# Designing a minibinder for a YjeF-related carbohydrate kinase

The target is a YjeF-related carbohydrate kinase from the Microgenomates group, possibly a single domain of it: MGDTKIEEAAKKHKCVIISKGPVAIVTDGETTYEVRGGNAGLTKGGTGDVLAGIIVGLAAKNPPLLAAAVGAYVVKKTAEKLFLDRGYGYNADDVADRLVFPA

The starting binder has 79 residues: DYKDEVVILLISGNEVEIIVEEEEDPDLKTRRIRLRGREGRIRRAVKYFRLFLRLLGLSADVVIRPDDKELVVEFNLRN

Computed backbone of the complex, before any changes:
């Protein structure tokens, strides 16, 4: 699914869509963010559920578009930090326990 | 006029639908967030959400209601 197709879907359904991947695409159909970073360890099971939980928490106090973009950023930065410490020797629980937030 | 905002997370062909109910007044501190998806995905997301709240020193009332093939979770951030 390319950016144009998820942008069209987000506009049609009046929602925010995040497409998890090496470059996460976050869009509401009008604005699109590309969130880079992370590493292949994020393909492990459960890391998407960590992302979902973070987005829920952020959406409680922030616009959903921002919540999705920041959530993707935080997970990717946490994975980068974990990689420096453990290589690919981390799992979803480690990501959730060691979250890195922007300054 | 914009009452519900939906975030659809596409993970390996599975979706978790996040529904946020917002008031017109951005200063309102009460939000209702619903999660829809397969039960296992929702339970893991709630687990990580609770961990996330603890890391931030935040609290929320969490109500979990099973409904057919999905888990509806409502969050109220009013302390």
């Amino acid at each position: 699914m390319g950016d144009t197709k998820i942008e069209e879907a987000a506009k049609k359904h009046k929602c925010v869509i995040i497409s998890k991947g090496p470059v996460a695409i976050v869009t509401d159909g009008e604005t699109t963010y590309e969130v880079r970073g992370g590493n292949a360890g994020l393909t492990k099971g459960g890391t998407g559920d960590v992302l979902a939980g973070i987005i829920v928490g952020l959406a409680a106090k922030n616009p959903p578009l921002l919540a999705a973009a920041v959530g993707a950023y935080v997970v990717k930065k946490t994975a980068e930090k974990l990689f420096l410490d453990r290589g690919y020797g981390y799992n979803a629980d480690d990501v959730a326990d060691r979250l890195v937030f922007p300054a | 006029d914009y009452k519900d905002e939906v975030v659809i997370l596409l993970i390996s062909g599975n979706e978790v639908e996040i529904i946020v109910e917002e008031e017109e007044d951005p200063d309102l501190k009460t939000r209702r967030i619903r999660l829809r998806g397969r039960e296992g995905r929702i339970r893991r997301a709630v687990k990580y959400f609770r961990l996330f709240l603890r890391l931030l020193g935040l609290s929320a009332d969490v109500v979990i209601r099973p409904d057919d093939k999905e888990l509806v979770v409502e969050f109220n951030l009013r302390n």

The site combines a target strand, V16 to S19, a helix running from G48 to K61, and a patch spanning A92 to F101. The binder's first strand pairs with the target strand, its sheet rests against the target helix, and its own helix reaches both that helix and the patch.

All structures and outcomes here are computed predictions, and none comes from an assay. Each round mutates the working design, the best binder so far.

## The paired strand and the acidic contacts

Should I expect I8M and R44I to boost binding? No, expect a steep decline. The variant cannot be placed reliably on the target. Binder I8 originally touches target C15, and binder R44 forms a salt bridge with target D49. Isoleucine cannot supply that charge pairing, a plausible cost, though either mutation could be responsible. Both are dropped.

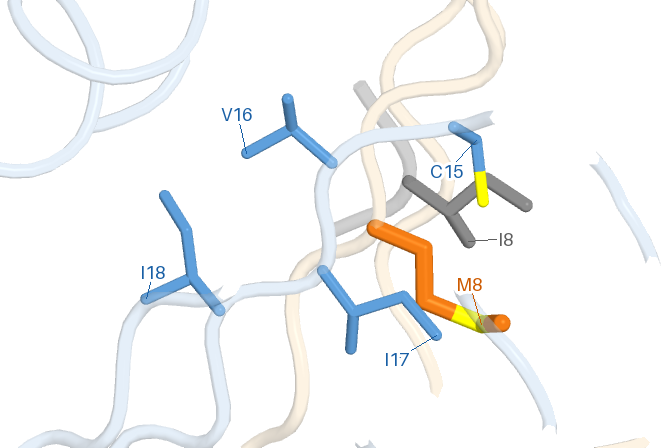
I8M beside target C15, V16, I17 and I18, with the old side chain gray, the new one orange and the target blue. Here and below, any dashes link polar atoms that lie close in one sampled model; the description keeps to bonds found in a majority of the models.

Is this binder improved by E5D, L10I, R41K and Y48L? It appears not; predicted binding hardly changes. The pose shifts, and binder I10 lies against target I18, K20 and A52. However, D5 lets go of target P64, K41 only grazes target D49, and L48 lacks tyrosine's hydrogen bond to target D93. Gains and losses may cancel, and the starting design stays.

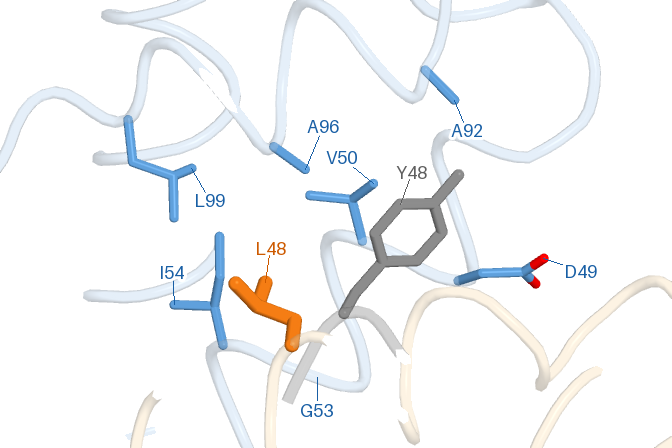
Y48L with target D49, V50, G53, A92 and A96.

Do R41Y, Y48I and F75Q leave affinity intact? No, predicted affinity drops sharply, and no dependable pose emerges. The mutations remove an arginine paired with target D49, a tyrosine bonded to target D93, and a ring covering target V56. Any of these losses could matter, and the set is discarded.

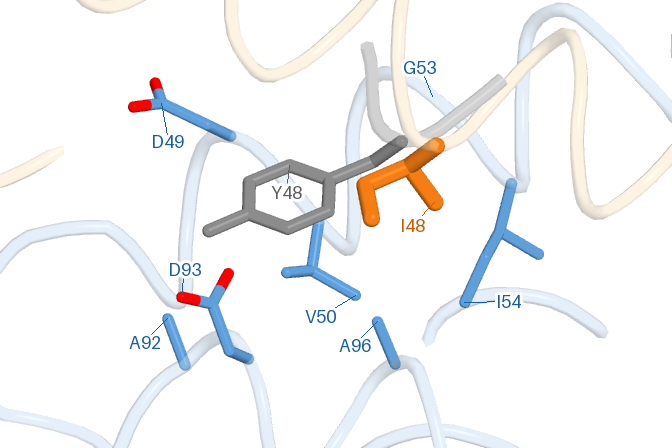
Y48I with target D49, V50, A92, D93 and A96.

Quick sanity check on L10I alone: gain, loss, or wash? A predicted gain. Binder L10 offers a backbone hydrogen bond to target I18, whereas I10 nestles against target I18, K20 and A52. Isoleucine branches close to the backbone and favors strands, which may suit this pairing. The result also suggests that its three earlier companions together cost something. L10I enters the working design.

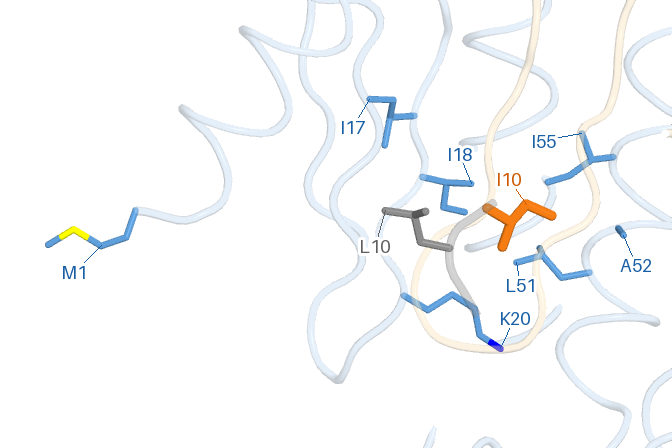
L10I among target I17, I18, K20 and A52.

Should I expect Y2K, V6R and A45V to boost binding? Yes, a boost is likely. Binder V45 rests on target D49 and A52, which alanine scarcely reaches, so it may fill a small gap. Binder position 6 trades contact with target P64 for hydrogen bonds to the backbones of target H13 and V16. Position 2 makes no lasting contact either way. All three carry forward, with the credit unresolved.

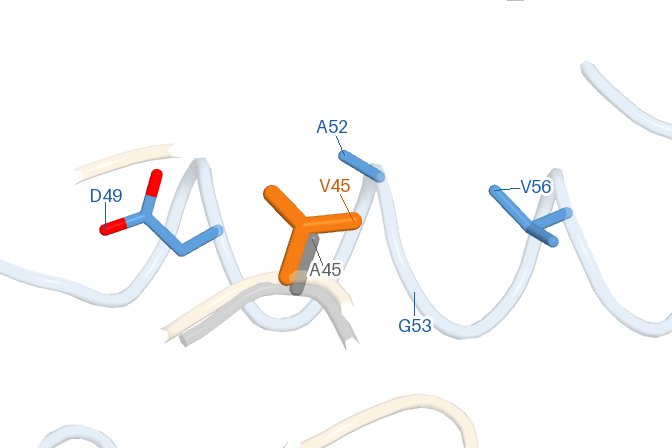
A45V facing target D49, A52, G53 and V56.

Is this binder improved by R6K? It appears not; modelled binding stays about level. Lysine gives up the bond to target H13, touches target C15 and preserves the backbone pairing with target V16. Arginine's extra bond therefore seems replaceable. The working design keeps R6.

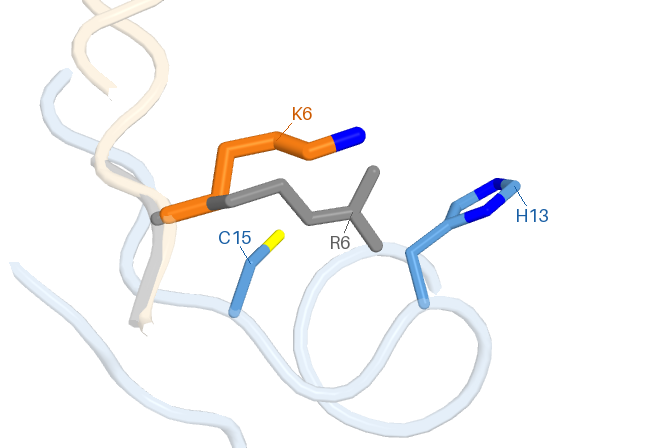
R6K near target H13 and C15.

## Along the target helix and its flanks

Does R31F leave affinity intact? No, computed affinity drops. Binder R31 donates hydrogen bonds to the backbone of target A59 and A60, while phenylalanine merely leans on target A60 and K61. The end of a helix exposes carbonyl oxygens, which probably suit a positive donor better than a nonpolar ring. R31 stays.

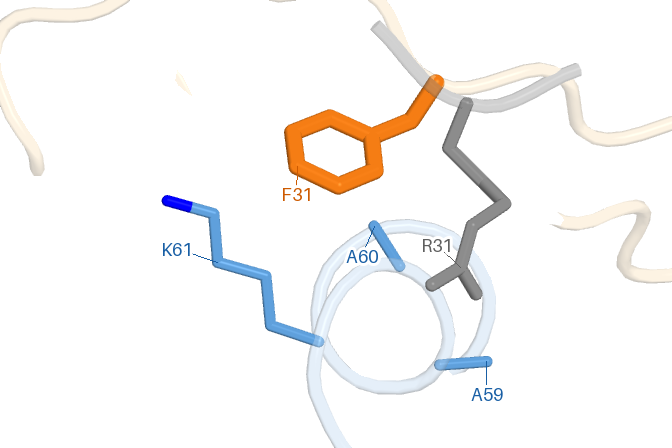
R31F beside target A59, A60 and K61.

Quick sanity check on V7I and D61H: gain, loss, or wash? A gain, by prediction. Binder I7 keeps valine's contacts with target V16 and P64 and also reaches target I55. Fuller packing in this nonpolar spot is a reasonable explanation, since binder position 61 has no regular partner on the target, but neither mutation is tested alone. Both are kept.

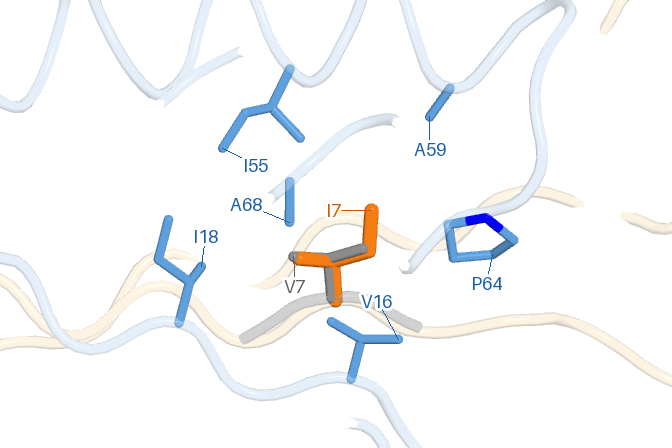
V7I among target V16, I18, I55 and P64.

Should I expect R6Y, I8F, S12D and F52V to boost binding? Yes, a boost is likely, though the contacts do not readily explain it. Binder Y6 and F8 maintain the strand pairing, F8 still touches target C15, and D12 has no stable partner. V52 meets only target G53 and I54, giving up phenylalanine's reach to target L99 and F101. Binder L51 and L55 pick up target A96 and F101 respectively, perhaps because the helix settles differently. All four mutations carry forward.

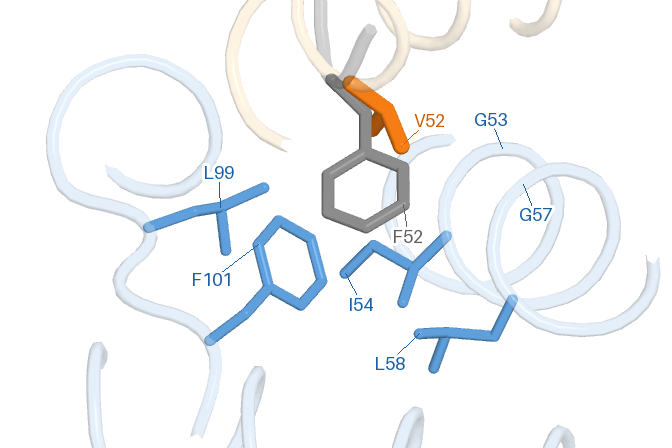
F52V with target G53, I54, G57, L58, L99 and F101.

Is this binder improved by F8V and L58F? It appears not; predicted binding worsens. Binder V8 retains the backbone bonds but loses target C15. Binder F58 adds target G57 and A60 to leucine's contact with target K61. Uncovering C15 may be the cost, or the new ring may fit poorly. Neither mutation is adopted.

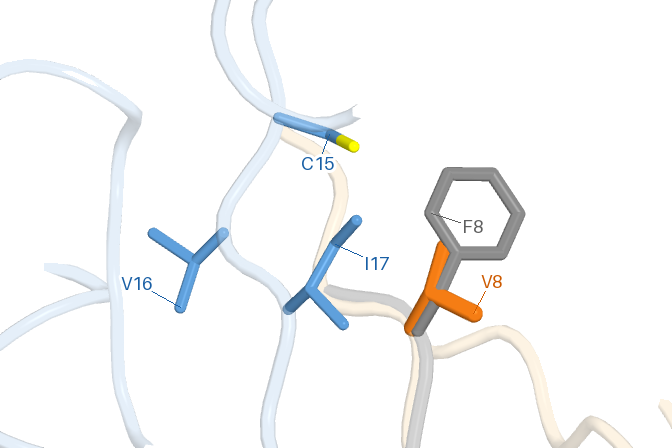
F8V beside target C15, V16 and I17.

Do Y6R, T30V and L55K leave affinity unchanged? No, predicted affinity actually increases. Like leucine, binder K55 lies against target L99 and F101, but it also contacts target D97 and hydrogen-bonds to its backbone. Lysine's hydrocarbon stem and charged tip seem suited to this mixed surface. Binder R6 keeps the pairing with target V16, and V30 makes no persistent contact, though either could contribute. All three join the working design.

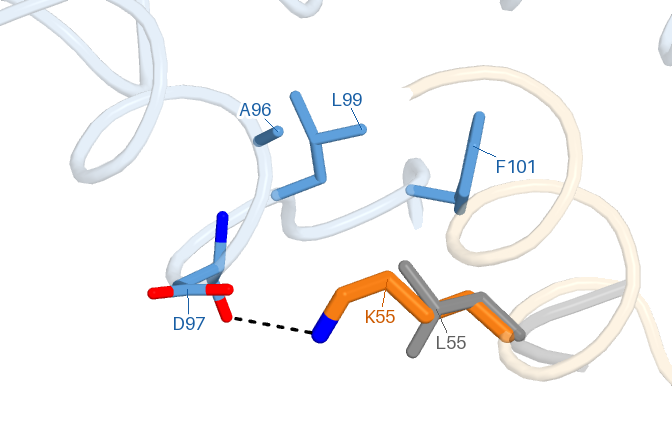
L55K with target A96, D97, L99 and F101.

Quick sanity check on E5D, F8Y and L51V: gain, loss, or wash? A computed wash. The new residues keep their predecessors' packing partners, target P64, C15 and A96 respectively, although binder V52 slips off target G53. These positions appear to tolerate similar side chains. The working design is unchanged.

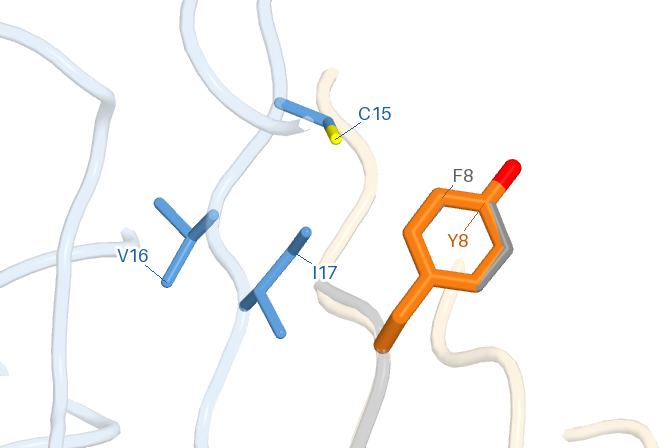
F8Y next to target C15, V16 and I17.

## The binder's sheet face and the adjoining rim

Should I expect binder mutation I18M to boost binding? No, expect a decline. Methionine keeps target I55 and V56 and adds target A52, yet binder L35, V52 and F75 lose their respective contacts with target V56, G53 and G57. The longer, flexible chain may disturb packing that compact isoleucine supports. Isoleucine stays.

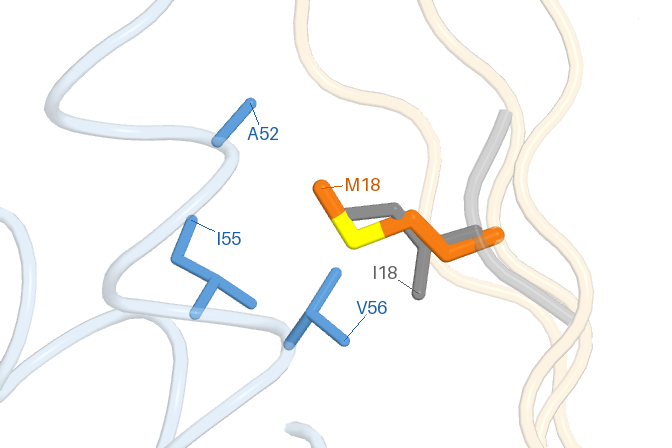
Binder I18M against target A52, I55 and V56.

Is this binder improved by I7V, L56I and L77D? It appears not; predicted binding worsens greatly. Binder V7 still touches target V16 and P64, but I56 loses target L58, and D77 abandons leucine's contact with target K61. Thinner nonpolar packing and a negative charge near the helix's carbonyl end could both hurt. The set is dropped.

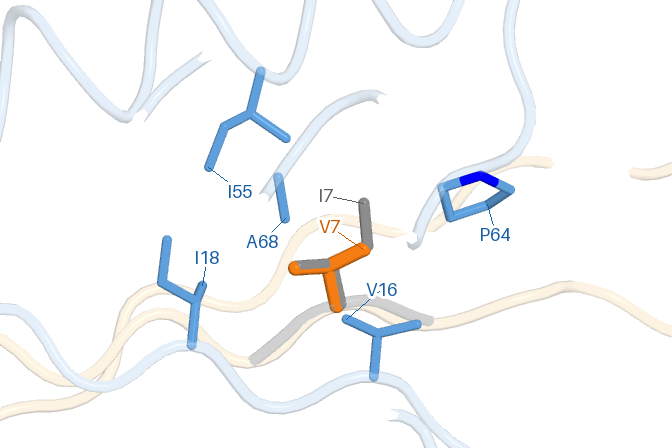
I7V among target V16, I18, I55 and P64.

Do I11K, I33L, L35D and F75M leave affinity intact? No, predicted affinity falls steeply, and the binder's placement becomes uncertain. In the working design, I11 touches target K20 and G48, while I33, L35 and F75 converge on target V56. Burying aspartate in that nonpolar cluster is a likely penalty, but its effect cannot be separated from the others. None is kept.

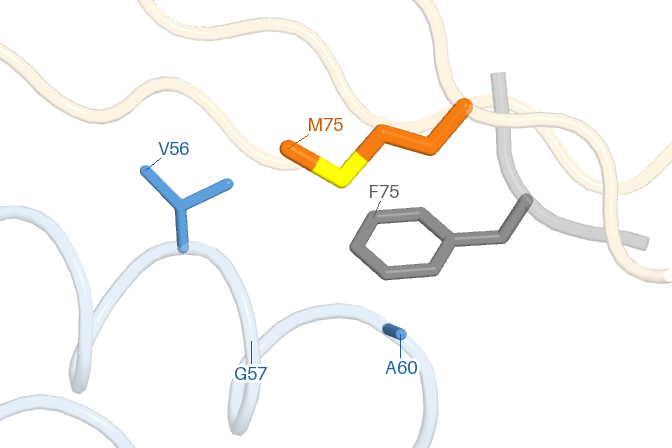
F75M, with the variant laid onto the working design's pose, near target V56, G57 and A60.

Quick sanity check on I10V, I33V and F49H: gain, loss, or wash? A large predicted loss. Binder V10 preserves the backbone bonds to target I18 and K20, while V33 loses target A59. H49 stays on target V56 and replaces packing against target G53 with a hydrogen bond to its backbone. That bond may not repay the cost of smaller or more polar side chains. The working design stands.

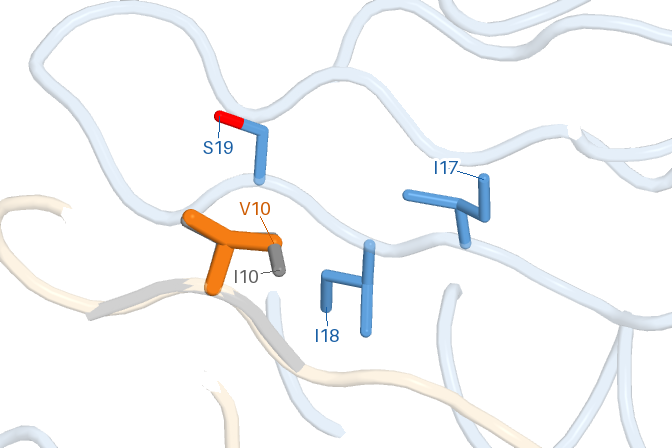
I10V alongside target I17, I18 and S19.

Should I expect L51K and L77Y to boost binding? No, expect a decline. Binder K51 keeps target A96 and adds a salt bridge to target D97. Y77 moves from target K61 to A60 and bonds to the backbone of target V56. Meanwhile, binder L35 loses target V56, and binder F49 and V52 both lose target G53. The lost packing may outweigh the new polar contacts, and both mutations are discarded.

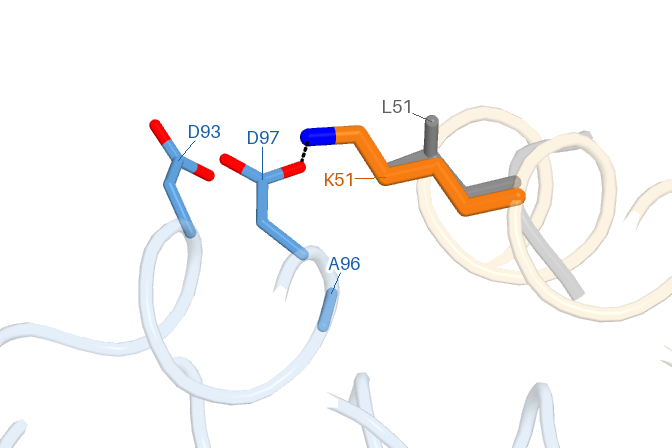
L51K near target D93, A96 and D97.

## The whole interface

The best design is the one formed by adding Y6R, T30V and L55K. It is predicted to bind far better than the start, with a confidently modelled interface. Relative to the start, it carries Y2K, V6R, V7I, I8F, L10I, S12D, T30V, A45V, F52V, L55K and D61H.

Its sequence is: DKKDERIFLIIDGNEVEIIVEEEEDPDLKVRRIRLRGREGRIRRVVKYFRLVLRKLGLSAHVVIRPDDKELVVEFNLRN

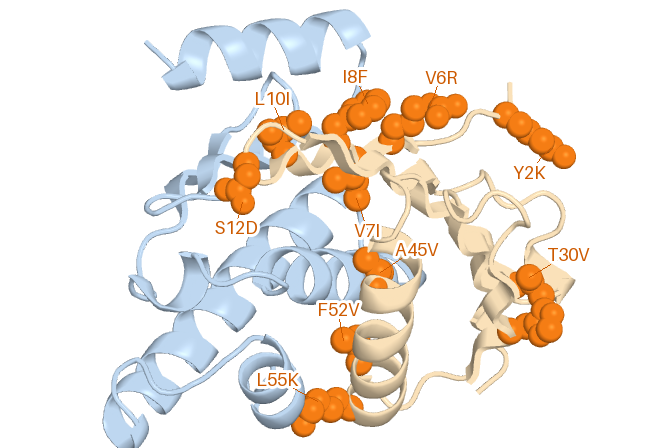
The final complex, with the target pale blue, the binder pale orange and side chains that differ from the start as orange spheres.

Along the target strand, the predictions favor backbone pairing through binder positions 6, 8 and 10. Isoleucine at 10 is the only improvement isolated by a single mutation. Grouped mutations support isoleucine at 7 and an aromatic ring at 8, while position 6 accepts several side chains.

Around target V56, they favor a nonpolar cluster of binder I18, I33, L35, F49 and F75, with compact valines at 45 and 52 nearby and leucines at 56 and 77. Polar contacts border this core. Binder R31 meets the helix end, R41 and R44 pair with target D49, K47 and Y48 engage target D93, and K55 reaches the backbone of target D97.

The predictions argue against methionine at binder position 18 and phenylalanine at 31. Less directly, they disfavor putting polar groups into the cluster, removing the positive charges facing target D49, and gaining new contacts at the expense of existing packing on the target helix.